Client: Which surface of the target does this nanobody cover? The target is an IS110 family transposase from Bacillaceae, possibly just one domain of it.

Target sequence: MDFTQNERLKQINEQTLIIGIDIAKHKHVARAIDDRGIDLSKRLIFPNSKEGFKLLLEWAKDLSVQTSRPNLLIGMEPTGHYWMNLAYFLKTHGESPVVVNPMKVK

Starting nanobody: QVQLVESGGGLVQAGGSLRLSCAASGFTLSRYDNGWYRQAPGKQRELVAAIDPGGDTGYADFVEGRFTISRGNAKNTVYLQMNSLSVEDTAVYYCATAVTEYGGPITFYWGQGTQVTVSS

Here is the predicted structure of the unmutated complex.
Amino acid sequence: MDFTQNERLKQINEQTLIIGIDIAKHKHVARAIDDRGIDLSKRLIFPNSKEGFKLLLEWAKDLSVQTSRPNLLIGMEPTGHYWMNLAYFLKTHGESPVVVNPMKVK
Amino acid sequence: QVQLVESGGGLVQAGGSLRLSCAASGFTLSRYDNGWYRQAPGKQRELVAAIDPGGDTGYADFVEGRFTISRGNAKNTVYLQMNSLSVEDTAVYYCATAVTEYGGPITFYWGQGTQVTVSS
């Protein structure tokens, strides 16, 4: 079923693994949460590189299995240009990241 | 009718220079992140250079200071100055703009590509 990205946000439920990414120049920080905003894992710090992006996908897949949350929702803020590399990688690997409001990683 | 049109590609000897241009219509380039990507035969498309709305720039490591991205806002055009070209730079070069909305998708708009061929 193909939903718009706004409709995907409205379909967040207990089967959704939400990954929020804080974008930076050299490395990014990913936070995994459930539909109530509760952390599902320690944050992942990964480099802004192909190797780092593969690490992110592996980490997300492992969490999806561990938490029985097969529906992945990846969000990032598009501040600056450092996110373009990651966004392109995700789209070419079958993911559809969404834009979120600027949020600070805590 | 979003449109990106690249120009400036061609055949050049190793050590030479080329300047690529990408003219945009249907939207204002400076509102979004713009970039140049390239794709060599049998390889995946890869980011070469990017520029954000504030004019901050970034480059892939393989550029090694040889290329410069810039934007002419009055002409709604983004450029790639390529110096010290080598055979490894042979590829089709694509202009891209990443268009975003809060809560919405990230959409890449692409030009048709312009061929750069570097002879030894």

Consultant: It covers a largely hydrophobic helix bearing Trp83, Met84, Ala87 and Tyr88, along with loops around His81 and Val99. The binder's framework and CDR3 lie against the helix, CDR2 meets target His81, and CDR3 also hydrogen-bonds to the backbone of target Val99. Numbering is sequential along each chain. All structures and binding effects here are predicted by a model, not measured in experiments.

Client: What does Gly58Asn/Thr100Lys/Tyr102Ile do to the binder?

Consultant: It is expected to reduce affinity. In the starting design, the Gly58 backbone hydrogen-bonds to target His81, Tyr102 rests on target Val99, and Thr100 sits among target Pro78, Trp83 and Val99. Lysine's charge may suit that nonpolar site poorly, but the mutant has no reliable structure to check.

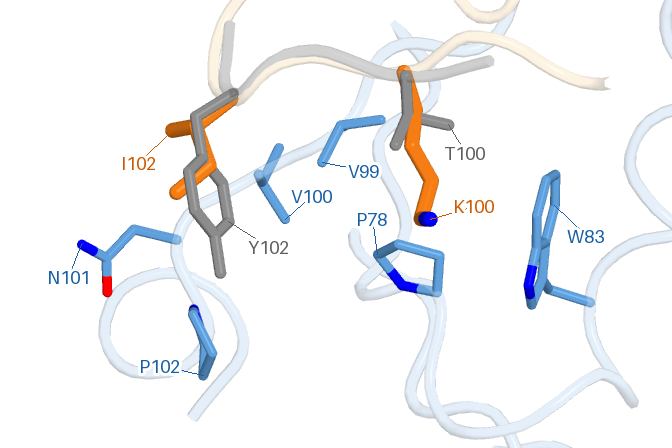
Thr100Lys/Tyr102Ile near target Pro78, Trp83 and Val99, with old side chains gray, new ones orange and target residues blue. Here and below, any dashes link polar atoms that lie close in one sampled model; the text follows the consensus of the predictions, so the two can differ.

Client: What about Gly35Ser/Glu101Asp/Phe108Met?

Consultant: This mutant is predicted to destabilize the complex severely. Gly35 and Glu101 only graze the target, whereas Phe108 lies against target Met84, Ala87, Tyr88 and Lys91. Losing that broad ring is a plausible cause, though the new contacts are uncertain.

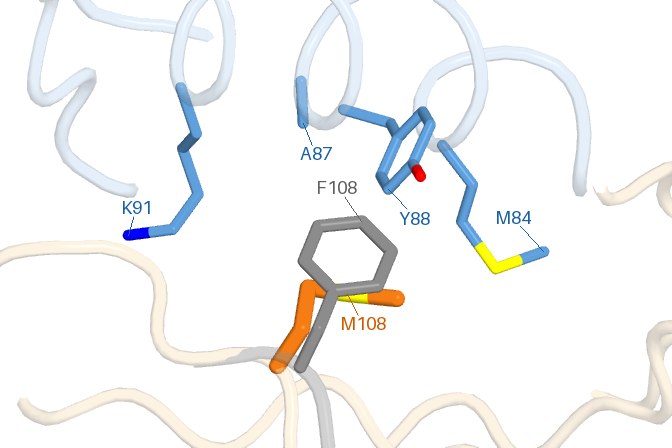
Phe108Met beside target Met84, Ala87, Tyr88 and Lys91.

Client: And Glu101Trp/Gly103Leu/Ile106Met?

Consultant: These substitutions are predicted to diminish binding. Gly103 pairs its backbone with target Val99, and Ile106 nestles among target Met76, Trp83, Ala87, Pro97 and Val99. The mutant cannot be placed reliably, but leucine might strain the loop, and flexible methionine might fill the hollow less snugly.

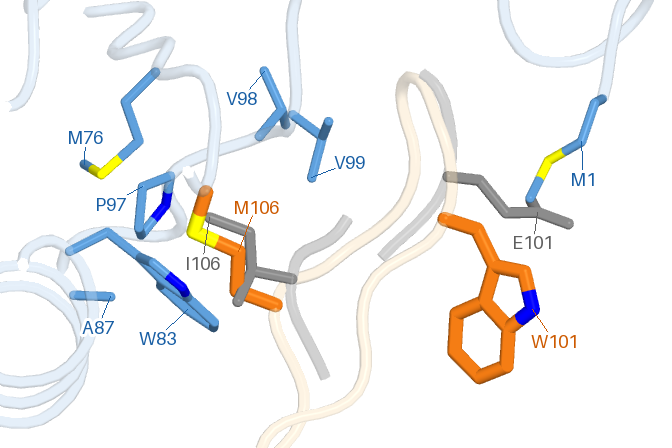
Glu101Trp/Ile106Met with target Met76, Trp83, Ala87 and Val99.

Client: How does Ala50Leu/Gly103Gln/Gly104Lys fare?

Consultant: It is expected to reduce affinity. Ala50 originally touches target His81, and both glycines hydrogen-bond to the backbone of target Val99. Every substitution adds bulk, so crowding is possible, but without a dependable structure I cannot locate it.

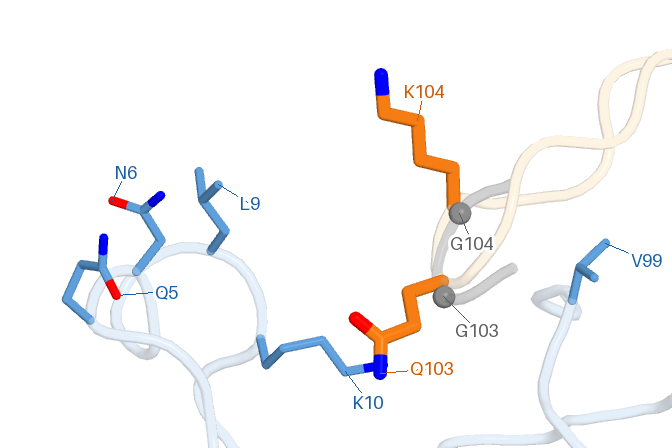
Gly103Gln/Gly104Lys near target Gln5, Asn6, Leu9 and Val99.

Client: What happens with Gly35Ile/Ala50Asn/Pro105Thr?

Consultant: Predicted affinity is essentially unchanged, so the starting design remains the running best. The binder shifts: Ile35 and Asn50 settle against target Met84, Thr105 reaches target Gln5, and Tyr37 hydrogen-bonds to the target's Met84 backbone. Meanwhile, binder Asp33 loses its contacts with target His81 and Trp83, which may cancel those gains.

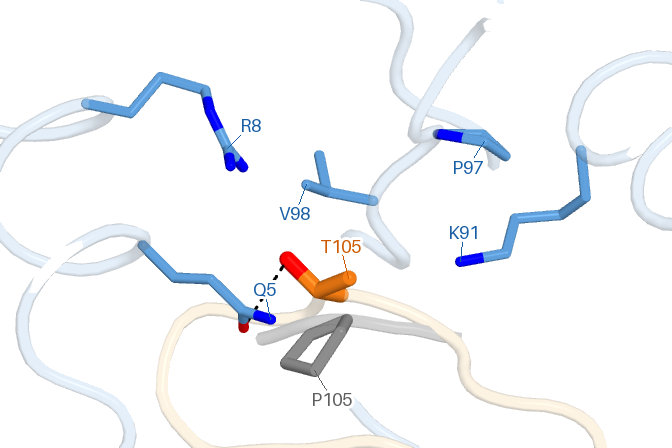
Pro105Thr with target Gln5, Arg8 and Pro97.

Client: And Ala50Asn/Glu101Ile/Ile106Met?

Consultant: That combination is predicted to destabilize the complex, with no trustworthy geometry. Asn50 is tolerated in the previous mutant, and Glu101 only brushes target Val99. Suspicion therefore falls on replacing Ile106 in its hydrophobic hollow, although that substitution is not isolated.

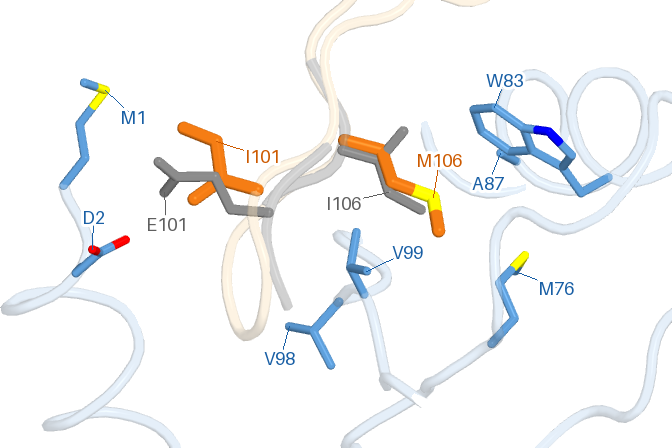
Glu101Ile/Ile106Met near target Met76, Trp83 and Val99.

Client: What is the outlook for Thr57Ser/Gly103Ile/Pro105Phe?

Consultant: It is predicted to diminish binding. Thr57 and Pro105 make only glancing contact with target His81 and Pro97, respectively. The new arrangement is unclear, but glycine allows backbone angles that isoleucine resists, and position 103 may need them to pair with target Val99.

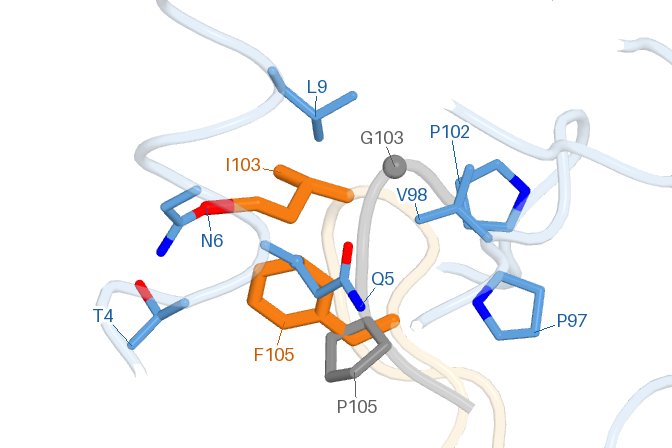
Gly103Ile/Pro105Phe beside target Gln5, Leu9 and Pro97.

Client: How about Thr57Gln/Ile106Met/Phe108Ile?

Consultant: These are expected to reduce affinity. Ile106 and Phe108 together cover the target helix from Trp83 to Lys91. Their replacements remain hydrophobic, which suggests that shape matters too, though where they would sit is unresolved.

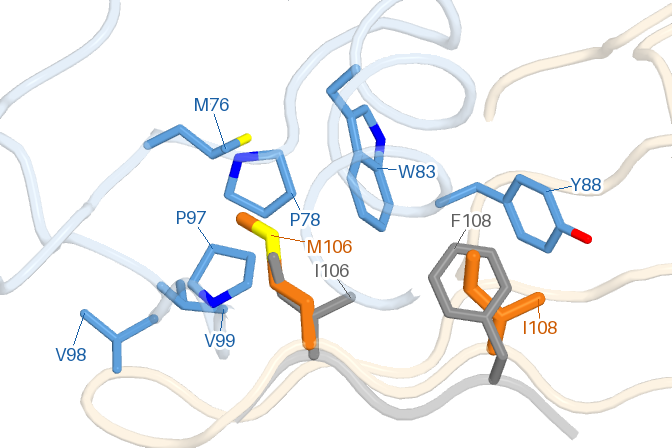
Ile106Met/Phe108Ile with target Met76, Trp83, Tyr88 and Pro97.

Client: And Gly58Ser/Tyr102Val/Phe108Ile?

Consultant: This mutant is predicted to destabilize the complex. It removes the Tyr102 ring from target Val99 and the Phe108 ring from the helix. Smaller branched side chains may not span those surfaces, but no reliable model confirms that.

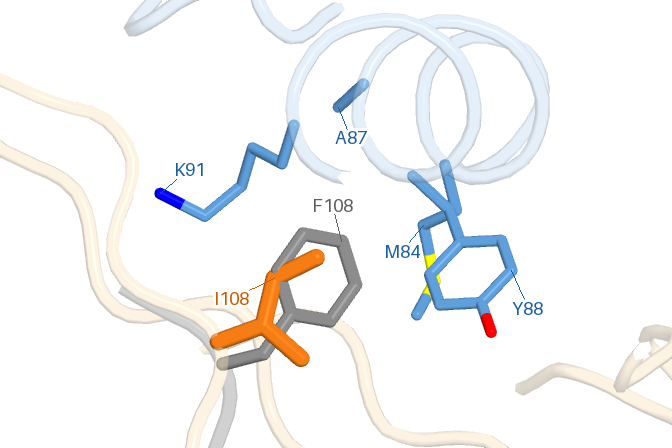
Phe108Ile near target Met84, Ala87, Tyr88 and Lys91.

Client: What comes of Gly58Asn/Pro105Ala/Ile106Leu?

Consultant: It is expected to reduce affinity sharply. Leucine branches differently from Ile106 and could fit poorly between target Trp83 and Pro97, while losing proline could loosen the loop. Both are inferences from the old contacts, since the mutant's placement is uncertain.

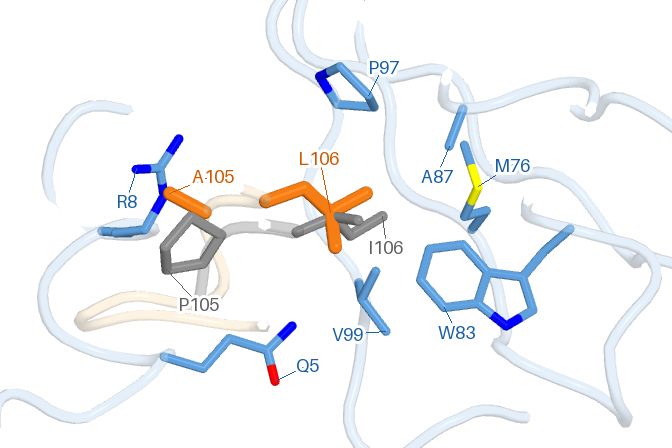
Pro105Ala/Ile106Leu with target Arg8, Met76, Trp83 and Pro97.

Client: What about Val99Pro/Thr100Val/Gly104Gln?

Consultant: This mutant is expected to enhance affinity and becomes the running best, with all three substitutions carried forward. Binder Val100 keeps threonine's contacts with target Pro78, Trp83 and Val99, offering that nonpolar patch a methyl in place of a hydroxyl. Gln104 preserves the backbone pairing with target Val99 and reaches target Phe3.

Binder Pro99, like the valine it replaces, makes no lasting contact, but it may stiffen the loop. Ile106 also gains a backbone hydrogen bond to target Pro97 and packing against target Val98. The credit belongs to the set.

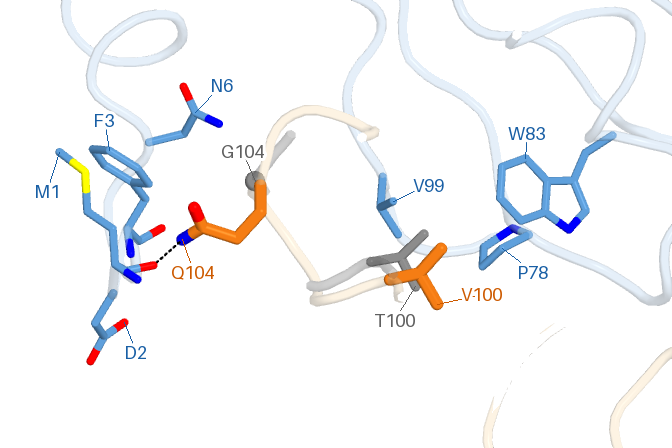
Thr100Val/Gly104Gln near target Phe3, Pro78, Trp83 and Val99.

Client: From there, what does Tyr102Leu/Gly103Ser/Gln104Trp do?

Consultant: It is predicted to diminish binding greatly. In the running best, Tyr102 lies on target Val100 and Asn101, while Gly103 and Gln104 pair with target Val99. Changing this whole stretch may disturb the pairing, although the new contacts cannot be established.

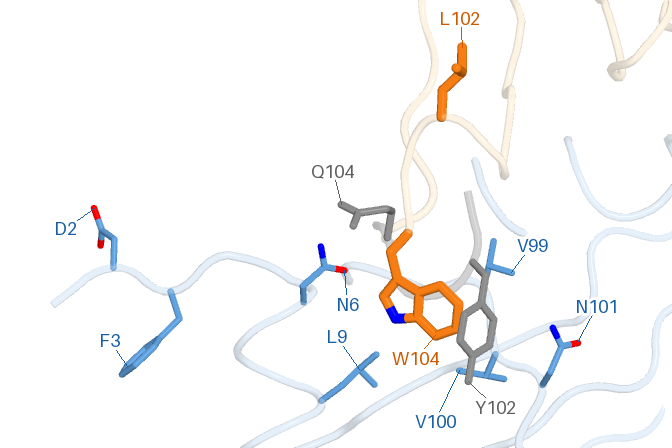
Tyr102Leu/Gln104Trp beside target Phe3, Val99, Val100 and Asn101.

Client: And Asp52Glu/Gly58Asn/Phe108Met?

Consultant: Together they are predicted to destabilize the complex. Glu52 keeps aspartate's contacts with target Gly80 and His81, and Asn58 trades a backbone hydrogen bond to target His81 for packing there and a bond to target Tyr82. Met108 retains target Met84 and Tyr88 but loses Ala87 and Lys91, and binder Tyr37 leaves Tyr88. Thinner coverage of the helix may outweigh the CDR2 gains.

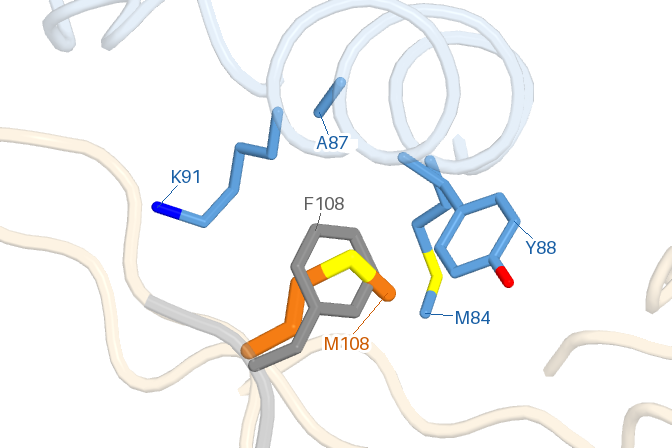
Phe108Met with target Met84, Ala87, Tyr88 and Lys91.

Client: How does Ala98Val/Tyr102Phe/Pro105Asp fare?

Consultant: It is predicted to boost binding strongly, and it becomes the running best. Where Pro105 only skims target Pro97 and Val98, Asp105 forms a salt bridge with target Arg8. Phe102, lacking tyrosine's hydroxyl, keeps target Val100 and Asn101 and adds Pro102. Binder Val98 stays against target Trp83 with a larger nonpolar side chain.

Elsewhere, binder Tyr37 gains a hydrogen bond to the target's Met84 backbone, while Asp33 loses its bond to target Trp83. The charge pairing is an attractive explanation, but its share cannot be separated.

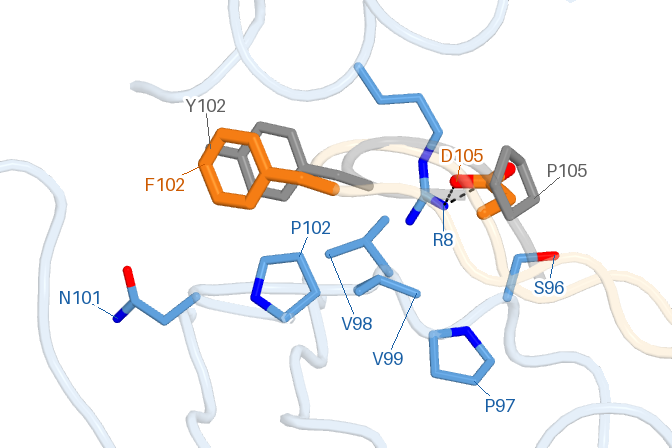
Tyr102Phe/Pro105Asp near target Arg8, Pro97, Asn101 and Pro102.

Client: What happens with Tyr32Lys/Gly103Ile/Asp105Tyr?

Consultant: This mutant is expected to reduce affinity substantially. Tyr105 gives up the salt bridge for contacts around target Glu7, Leu9 and Val98, and Lys32 reaches target Phe3. Ile103 loses the backbone pairing with target Val99, and Phe102 comes off target Val100 and Asn101. The new contacts apparently cannot replace those interactions.

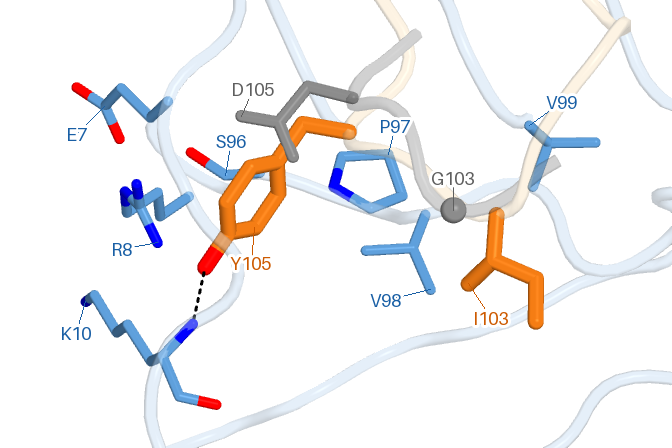
Gly103Ile/Asp105Tyr with target Glu7, Arg8, Val98 and Val99.

Client: And Tyr59Gln/Val100Ala/Phe108Tyr?

Consultant: These are predicted to destabilize the complex markedly. Gln59 loses the backbone hydrogen bond that Tyr59 makes to target His81. The smaller Ala100 still touches target Pro78 and Trp83 but no longer Val99. Tyr108 hydrogen-bonds to the helix backbone yet loses target Lys91, so the added polar contacts seem insufficient compensation.

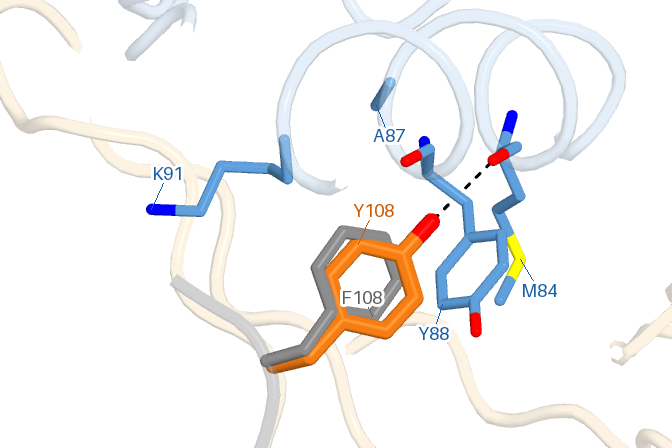
Phe108Tyr beside target Met84, Ala87, Tyr88 and Lys91.

Client: What about Tyr59Arg/Val98Leu/Phe102Trp?

Consultant: It is predicted to diminish binding steeply. Arg59 loses the bond to target His81, and Trp102 loses target Pro102. Leu98 adds target Met84, but binder Tyr37 and Leu47 lose their hydrogen bonds to the helix, even as Asp33 regains its bond to target Trp83. The larger side chains may unseat the framework.

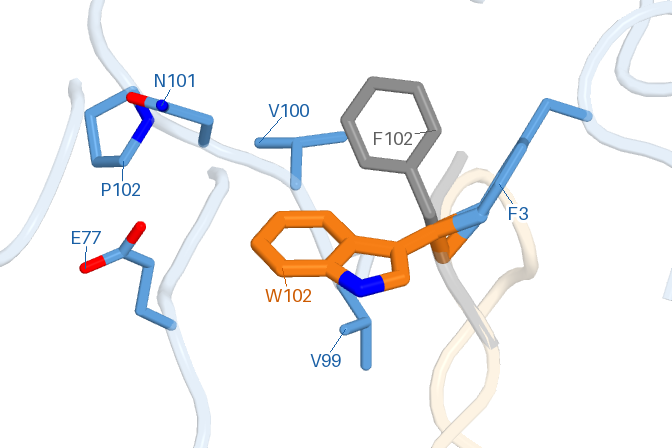
Phe102Trp near target Val100, Asn101 and Pro102.

Client: How about Gly58Ser/Asp105Glu/Phe108Asn?

Consultant: This mutant is expected to reduce affinity greatly, and its structure is uncertain. Glutamate keeps the charge, but its extra length might misalign the salt bridge to target Arg8. Small, polar asparagine is probably a poor replacement for the ring against target Ala87, Tyr88 and Lys91.

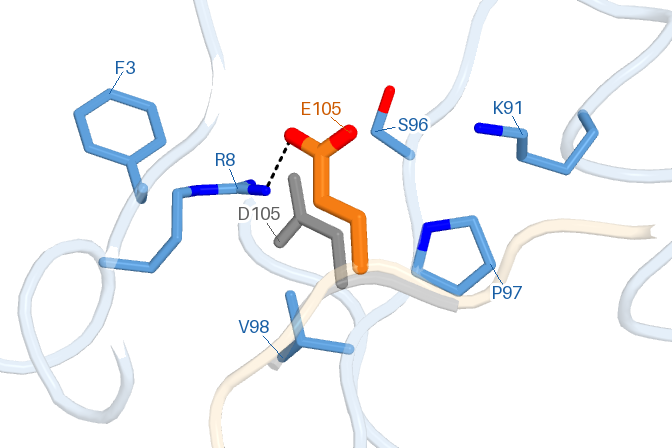
Asp105Glu with target Arg8, Ser96, Pro97 and Val98.

Client: Which design comes out best overall?

Consultant: The one carrying Ala98Val/Val99Pro/Thr100Val/Tyr102Phe/Gly104Gln/Pro105Asp, all in CDR3. Together these are predicted to stabilize the complex greatly relative to the start, and the interface is modelled with confidence.

Its sequence: QVQLVESGGGLVQAGGSLRLSCAASGFTLSRYDNGWYRQAPGKQRELVAAIDPGGDTGYADFVEGRFTISRGNAKNTVYLQMNSLSVEDTAVYYCATVPVEFGQDITFYWGQGTQVTVSS

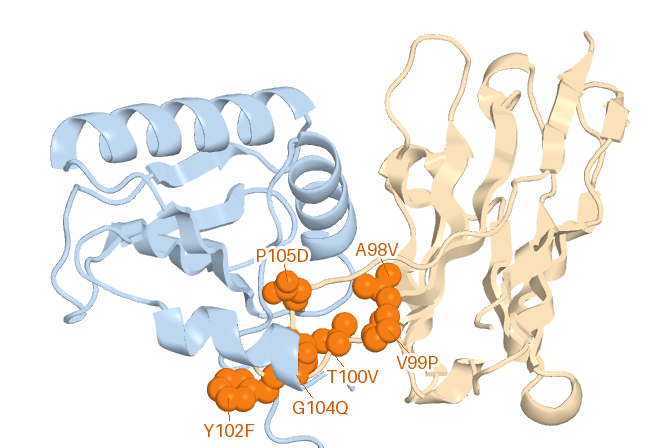
The whole final complex, with the target pale blue, the binder pale orange and side chains that differ from the start as orange spheres.

Client: So what does this target want from a binder?

Consultant: The predictions favor closely fitted hydrophobic side chains: Ile106 in the hollow by target Met76, Trp83 and Pro97, Phe108 on the helix, valines at binder positions 98 and 100 against target Trp83, and Phe102 on the target's Val100 to Pro102 loop. They also favor Asp105 opposite target Arg8, and backbone pairing with target Val99 through Gly103 and position 104, which accepts glutamine. Around this core, binder Tyr37, Arg45, Leu47 and Trp110 cover the helix, and the Tyr59 backbone holds target His81.

Because the substitutions come in groups, the cautions are inferences. Still, every mutant that replaces Gly103, Ile106 or Phe108 is predicted to diminish binding, even when the replacement is conservative. The predictions also argue against lysine or alanine at 100, nonaromatic side chains at 102, and giving up Tyr59 or Asp105.